A cysteine in a loop between two strands was the most distinctive residue of the site on the target, a PqqD family protein from Bacteroidales. The starting design was a 68-residue minibinder.

Target sequence: MRKRQGFVLRSVCGEQFLIAEGEENIDFGNLVSMNESSVFLWNSIADGQEFTVDTLVDTLLSEYDVPYDKAREDAEDLCNDMLRGGVIVE

Starting binder: KKKYYADGNSGGENDLDLSNPKDIRFLRRFIKKLKEILETGDYKKFFRSEETAERVYESAKELLAKAQ

The predicted pose of the binder on its target:
């Protein structure tokens, strides 16, 4: 999986979202709500970096005190959310 | 290692500049989108829960009202 270009994190009313960058690109078809760990994961992926669920699991285990099974479940859920939101591609 | 966060807590600041007309236009459009999501029941595409979507919608309306 890779990050799509043209998305930025924005903070609105204490919540963070991935949205299309720029006023002409704000169509709200690509809006993904993020929590602190998913923001951390998004920022850990370089533009053009190929990543997998295992990439995200390793990153979570290195940063957070979390069991492997929980990290994998959450990483899989995040990947599915990002694919559905259209902010990453396979 | 940090304590792992499983649920989101609302709170904190906005990165919007409410003196900037472009950010006010963004906020109005964002509120309109949240209203549509809540009315259609489509919040699962965008939020972890309906409660989160409702909180953000109400808070965004209050924020815009203070800026006017």
């Amino acid at each position: 999986m890779r990050k799509r270009q043209g998305f930025v994190l924005r903070s609105v009313c204490g919540e963070q979202f991935l949205i299309a960058e720029g006023e002409e690109n704000i169509d709200f078809g690509n809006l993904v709500s993020m929590n602190e760990s998913s923001v951390f994961l998004w920022n850990s992926i370089a533009d053009g970096q190929e990543f997998t669920v295992d990439t995200l699991v390793d990153t979570l285990l290195s940063e957070y005190d979390v069991p492997y099974d929980k990290a994998r479940e959450d990483a899989e859920d995040l990947c599915n959310d990002m694919l559905r939101g259209g902010v990453i591609v396979e | 290692k940090k304590k792992y966060y499983a649920d989101g807590n609302s709170g904190g600041e906005n990165d919007l500049d409410l003196s900037n007309p472009k950010d006010i236009r963004f906020l109005r459009r964002f509120i309109k989108k949240l209203k549509e999501i809540l009315e259609t029941g489509d919040y699962k595409k965008f939020f972890r829960s309906e409660e989160t979507a409702e909180r953000v919608y109400e808070s965004a309306k209050e924020l815009l009202a203070k800026a006017q």

All structures and binding changes were computed, and none was checked by experiment. Each round was compared with the parent sequence, the best design up to that point.

## Round 1: K1P + A6P + N14M

The binder bearing K1P + A6P + N14M was predicted to underperform the parent sequence. Pro1 gave up lysine's contacts with the target from Leu61 to Asp65, and Met14 lost asparagine's hydrogen bond to the target's Cys13 backbone. These losses may have outweighed Pro6's new packing on target Glu36, Ser37 and Tyr64.

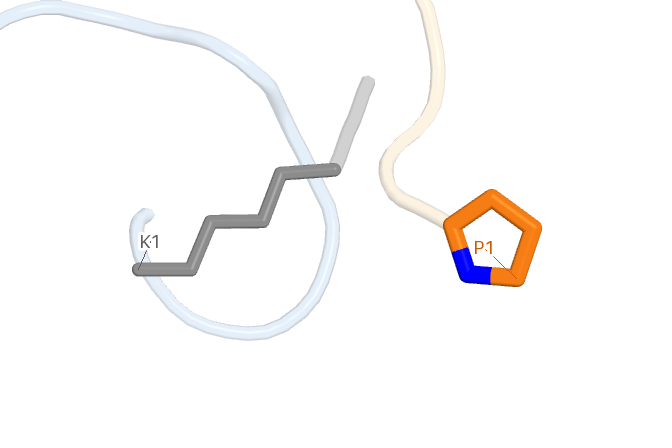
K1P, with the old binder overlaid on the new pose and no target residue near enough to draw; close-ups show old side chains gray, new ones orange and target residues blue. Here and below, any dashes link polar atoms that lie close in one sampled model; the text counts only contacts that most of the models share.

## Round 2: Y4K

With Y4K included, the binder was expected to track the parent closely. In the binder's opening loop, Tyr4 had packed against target Ser37, Tyr64, Val66, Lys70 and Asp74, whereas lysine only grazed Tyr64. New backbone hydrogen bonds from the binder's Lys2 and Lys3 may have compensated.

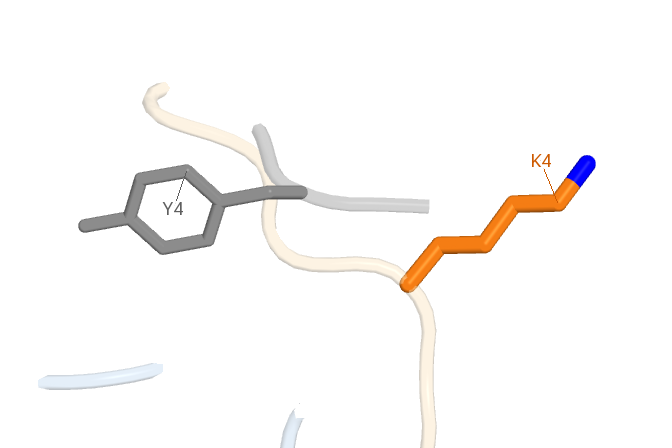
Y4K, with the old binder overlaid on the new pose and no target residue near enough to draw.

## Round 3: F47M + R48F + A60L

F47M + R48F + A60L left predicted affinity about level. Met47 moved off the target's Phe17 toward Val32 and Asp81, while Phe48 took over the packing on Phe17, so one ring may have stood in for another. On the binder's second helix, Leu60 reached target Val12 and Cys13.

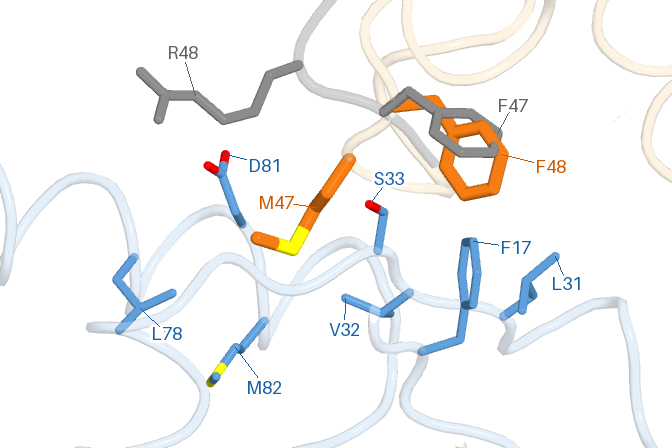
F47M and R48F near target Phe17, Leu31, Val32, Ser33 and Asp81.

## Round 4: Y4R + E13H

Introduced into the parent, Y4R + E13H produced no net change in modelled binding. Arg4, like lysine before it, abandoned most of the tyrosine's contacts. His13 hydrogen-bonded to target Gly14 backbone to backbone, an interaction that needs no particular side chain.

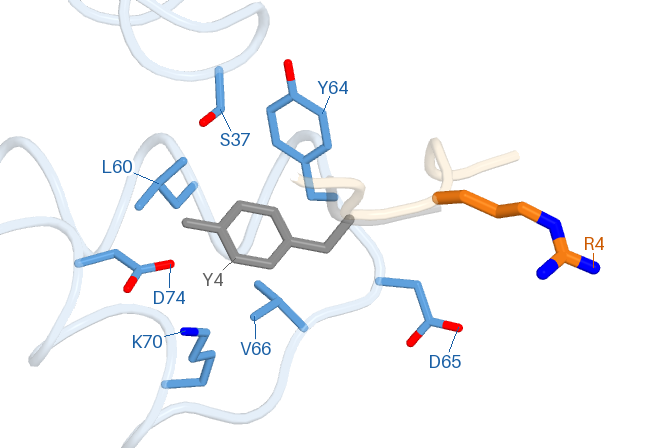
Y4R near target Ser37, Tyr64, Val66, Lys70 and Asp74.

## Round 5: Y4F

The binder bearing Y4F was predicted to perform like the parent. Phenylalanine kept the ring's packing but, lacking a hydroxyl, lost the hydrogen bond to target Asp74. Together with the lysine and arginine variants, this suggested that a residue rich in contacts can still be replaceable.

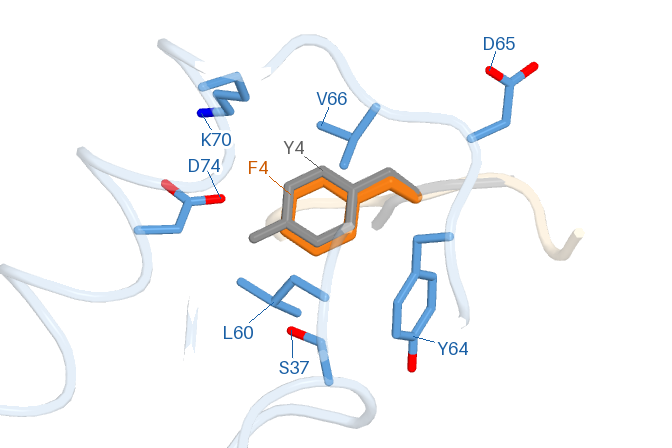
Y4F near target Ser37, Tyr64, Val66, Lys70 and Asp74.

## Round 6: F46H + R48K

With F46H + R48K included, the binder was expected to outbind the parent. In the loop between the binder's helices, Phe46 had merely packed on target Leu31. His46 hydrogen-bonded to that residue's backbone and paired its own backbone with target Ser33. Lys48 formed a salt bridge with target Asp81, where arginine had only brushed Asn35. Either substitution could have supplied the gain, and both were carried forward.

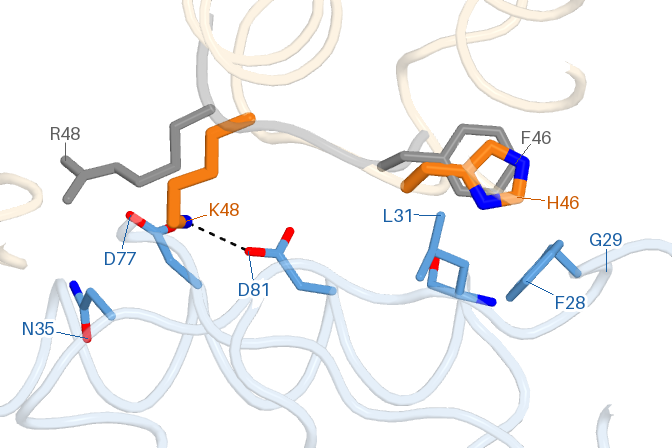
F46H and R48K near target Phe28, Leu31, Asn35 and Asp81.

## Round 7: Y5P + Y43W

After Y5P + Y43W, computed affinity was maintained. Pro5 packed on target Glu36 and Tyr64, where tyrosine had made only glancing contact, while neither ring at binder position 43 engaged the target steadily. The parent stayed unchanged.

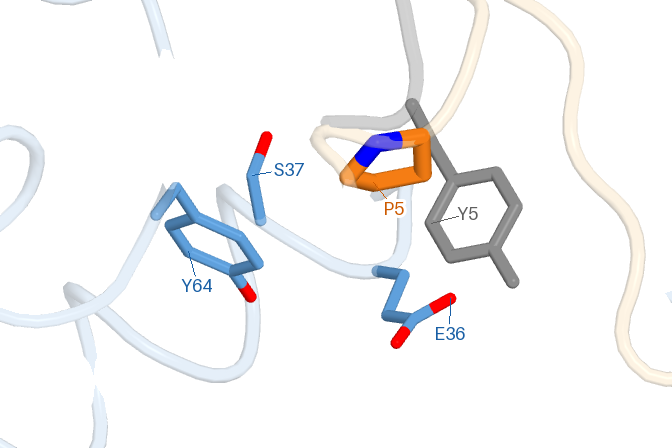
Y5P near target Glu36, Ser37 and Tyr64.

## Round 8: D15P + H46Q

Introducing D15P + H46Q produced a predicted loss in binding. The binder's Asp15 had formed a salt bridge with target Arg10 and hydrogen bonds to the Ser11 backbone. Proline, with neither a charge nor a backbone NH, lost them all, a plausible cause of the decline. Gln46 kept the pairing with target Ser33 but lost the hydrogen bond to Leu31, which may also have mattered.

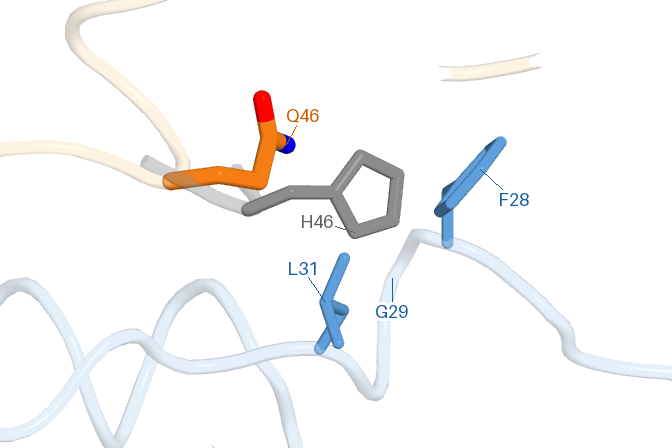
H46Q near target Phe28, Gly29 and Leu31.

## Round 9: E13G + F26M

The binder bearing E13G + F26M was predicted to fall far below the parent. No reliable pose emerged, so its contacts could not be read. In the parent, Glu13 paired with the backbone of target Cys13 and Gly14, and Phe26, on the first helix, lay against target Val12, Ile19 and Phe28. Glycine may have loosened the loop, or methionine may have covered that hydrophobic patch less well.

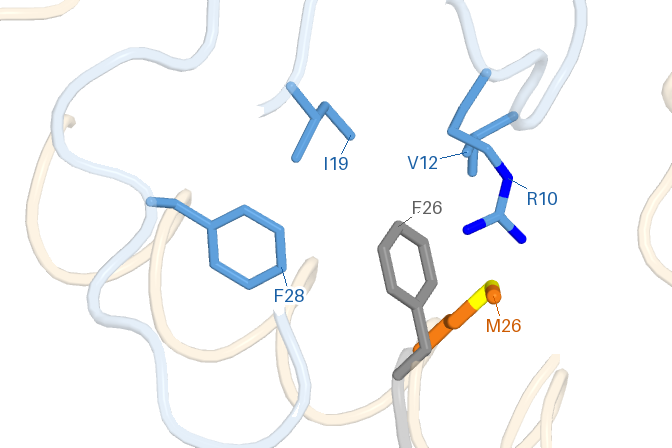
F26M, with the variant overlaid on the earlier design's pose, near target Arg10, Val12, Ile19 and Phe28.

## Round 10: E13H + F47K + R55Q

With E13H + F47K + R55Q included, the binder was expected to trail the parent by a wide margin. Lys47 gave up the ring's packing on target Phe17 and Ser33 and lay near the like-charged Lys70. Gln55 lost the salt bridge to target Glu15, and His13 lost the backbone pairing. Since His13 had been tolerated in round 4, the other substitutions were the likelier causes.

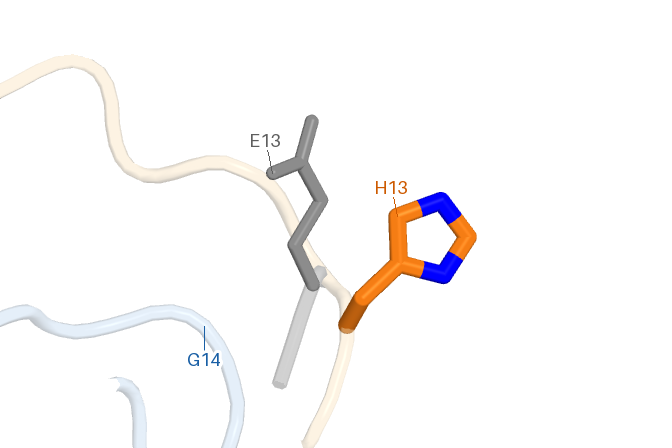
E13H near target Gly14.

## Round 11: A6P + G12A + T52L

A6P + G12A + T52L improved predicted affinity. All three positions had previously made only faint contact. Now Pro6 hydrogen-bonded through its backbone to target Asn35, Ala12 paired with the target's Gly14 backbone and packed on Gln16, and Leu52 packed on target Glu15. Proline and alanine also restrict backbone motion, which may have steadied the binder's long loop. The three entered the parent together, their individual shares unknown.

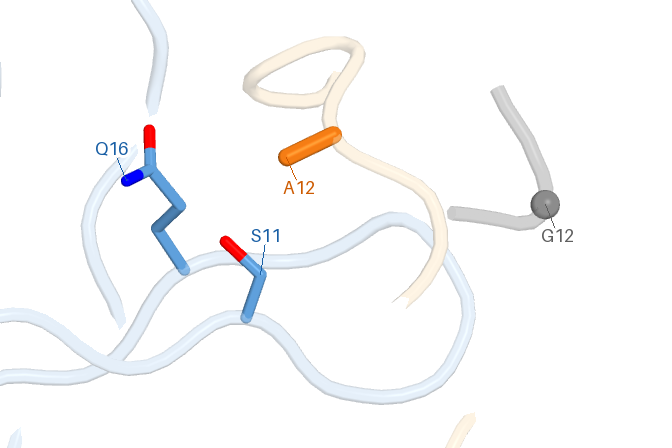
G12A, with the old binder overlaid on the new pose, near target Ser11 and Gln16.

## Round 12: K3R

Introduced into the parent, K3R made no net difference to modelled binding. Both side chains only skimmed target Tyr64, so exchanging one positive charge for another altered little.

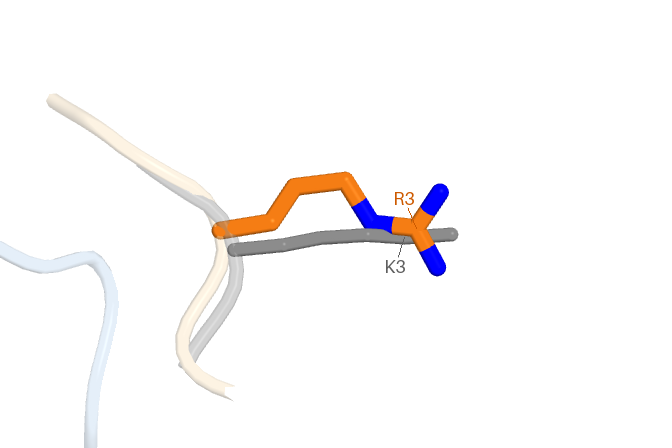
K3R, with no target residue near enough to draw.

## Round 13: A60W

The binder bearing A60W was predicted to underperform the parent badly. Alanine had hardly reached target Cys13, whereas tryptophan packed on Val12, Cys13 and Phe17. Meanwhile, the binder's Phe30 lost contact with target Val12, and its Leu52 with target Glu15. The bulky ring probably crowded the interface, given that the smaller leucine had been tolerated in round 3.

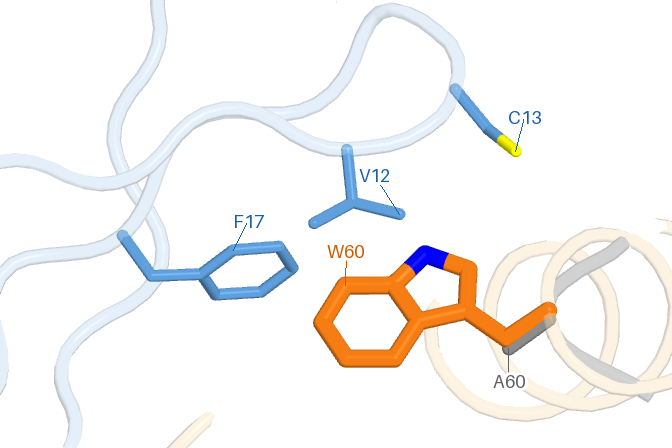
A60W near target Val12, Cys13 and Phe17.

## Round 14: Y5P

With Y5P included, the binder was expected to outbind the parent, and the substitution was kept. Neither residue at position 5 held a steady contact, but neighboring Pro6 traded its hydrogen bond to target Asn35 for packing on Glu36, Ser37 and Tyr64. The benefit was probably indirect, through loop shape. Round 7, which showed no gain, had lacked Pro6 and included Y43W.

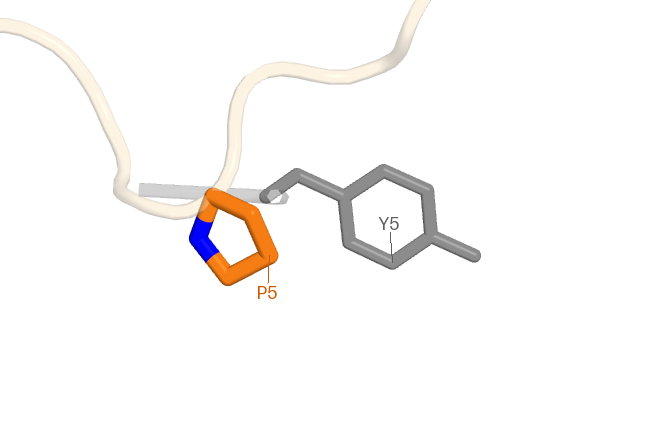
Y5P, with no target residue near enough to draw.

## Round 15: L34E

L34E worsened computed affinity. Both residues made only slight contact with the target, so the contacts did not explain the result. A charge on the binder's first helix may have been unwelcome beside the target's hydrophobic Phe17 and Leu31, or may have disturbed the binder's own packing.

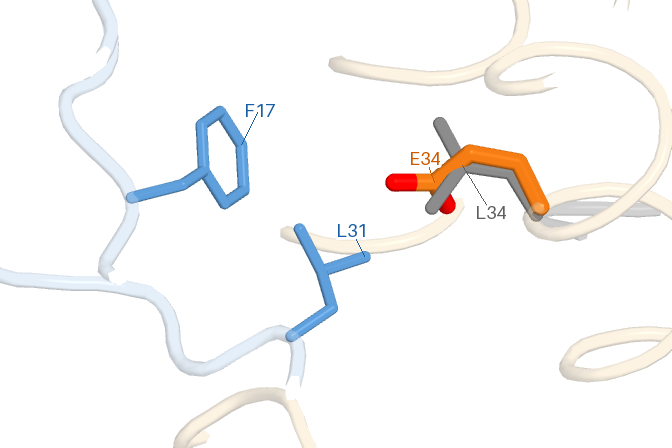
L34E near target Phe17 and Leu31.

## Round 16: A12L + L16Y + F47M

Introducing A12L + L16Y + F47M produced a large predicted loss in binding. Tyr16 gained a hydrogen bond to target Arg10 and packing on Arg10 and Val12, while Leu12 stayed marginal. Met47 kept contact with target Phe17 but not Ser33. The binder's Glu13 lost its backbone pairing with target Cys13 and Gly14, suggesting that the larger residues nearby had displaced the loop.

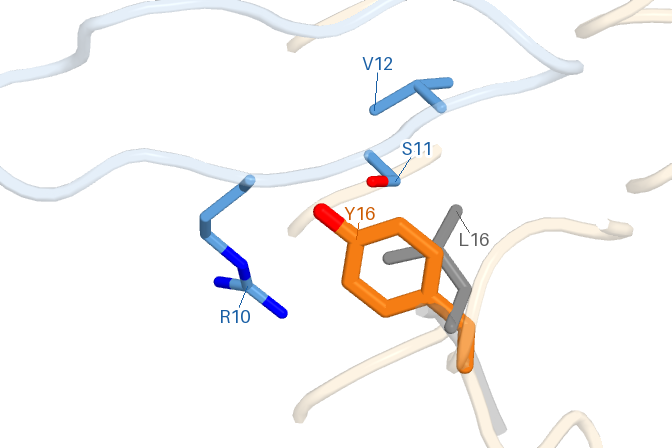
L16Y near target Arg10, Ser11 and Val12.

## Round 17: S10N + H46R

The binder bearing S10N + H46R was predicted to do far worse than the parent. Serine had only grazed target Glu36, and Asn10 made no steady contact. Arg46 kept histidine's hydrogen bonds and added one to the target's Gly29 backbone. Although the binder's Glu13 stopped packing on target Cys13, the contacts did not account for so large a drop.

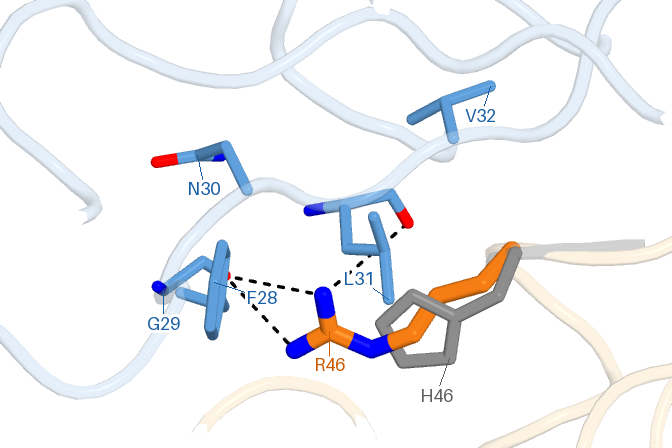
H46R near target Phe28, Gly29, Leu31 and Val32.

## The final design

The best design came from round 14 and carried Y5P + A6P + G12A + F46H + R48K + T52L. It was predicted to bind far better than the starting design, with a confidently modelled interface.

Final binder: KKKYPPDGNSGAENDLDLSNPKDIRFLRRFIKKLKEILETGDYKKHFKSEELAERVYESAKELLAKAQ

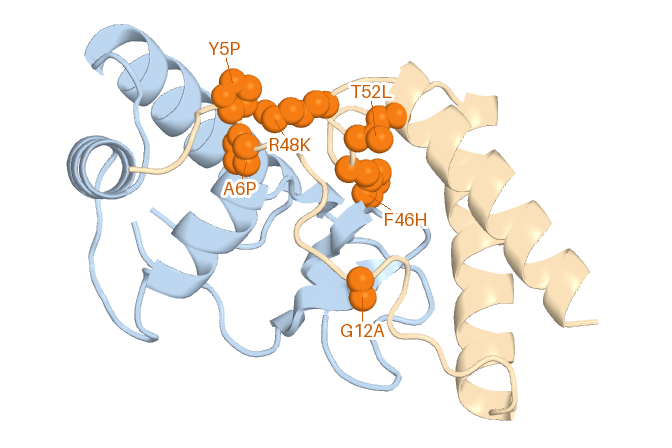
The final complex, with the target pale blue, the binder pale orange and side chains that differ from the start as orange spheres.

The predictions favored a binder that covered the target's hydrophobic Val12, Phe17, Ile19, Phe28 and Leu31 with phenylalanines at positions 26, 30 and 47. They also favored hydrogen bonds to the target's backbone: from Lys1 to Leu61, Glu13 to Cys13 and Gly14, Asp15 to Ser11, and His46 to Leu31 and Ser33. Complementary charges accompanied these, with binder Asp15 facing Arg10, Lys48 facing Asp81 and Arg55 facing Glu15. Most of these preferences were inferred from combined substitutions.

Elsewhere in the binder, the models favored prolines at 5 and 6, alanine at 12 and leucine at 52, while positions 3 and 4 were permissive. They argued against tryptophan at 60 and glutamate at 34 and, less directly, against proline at 15, lysine at 47, added bulk at 12 and 16, and the pairs E13G + F26M and S10N + H46R. New contacts tended not to pay when established ones were lost.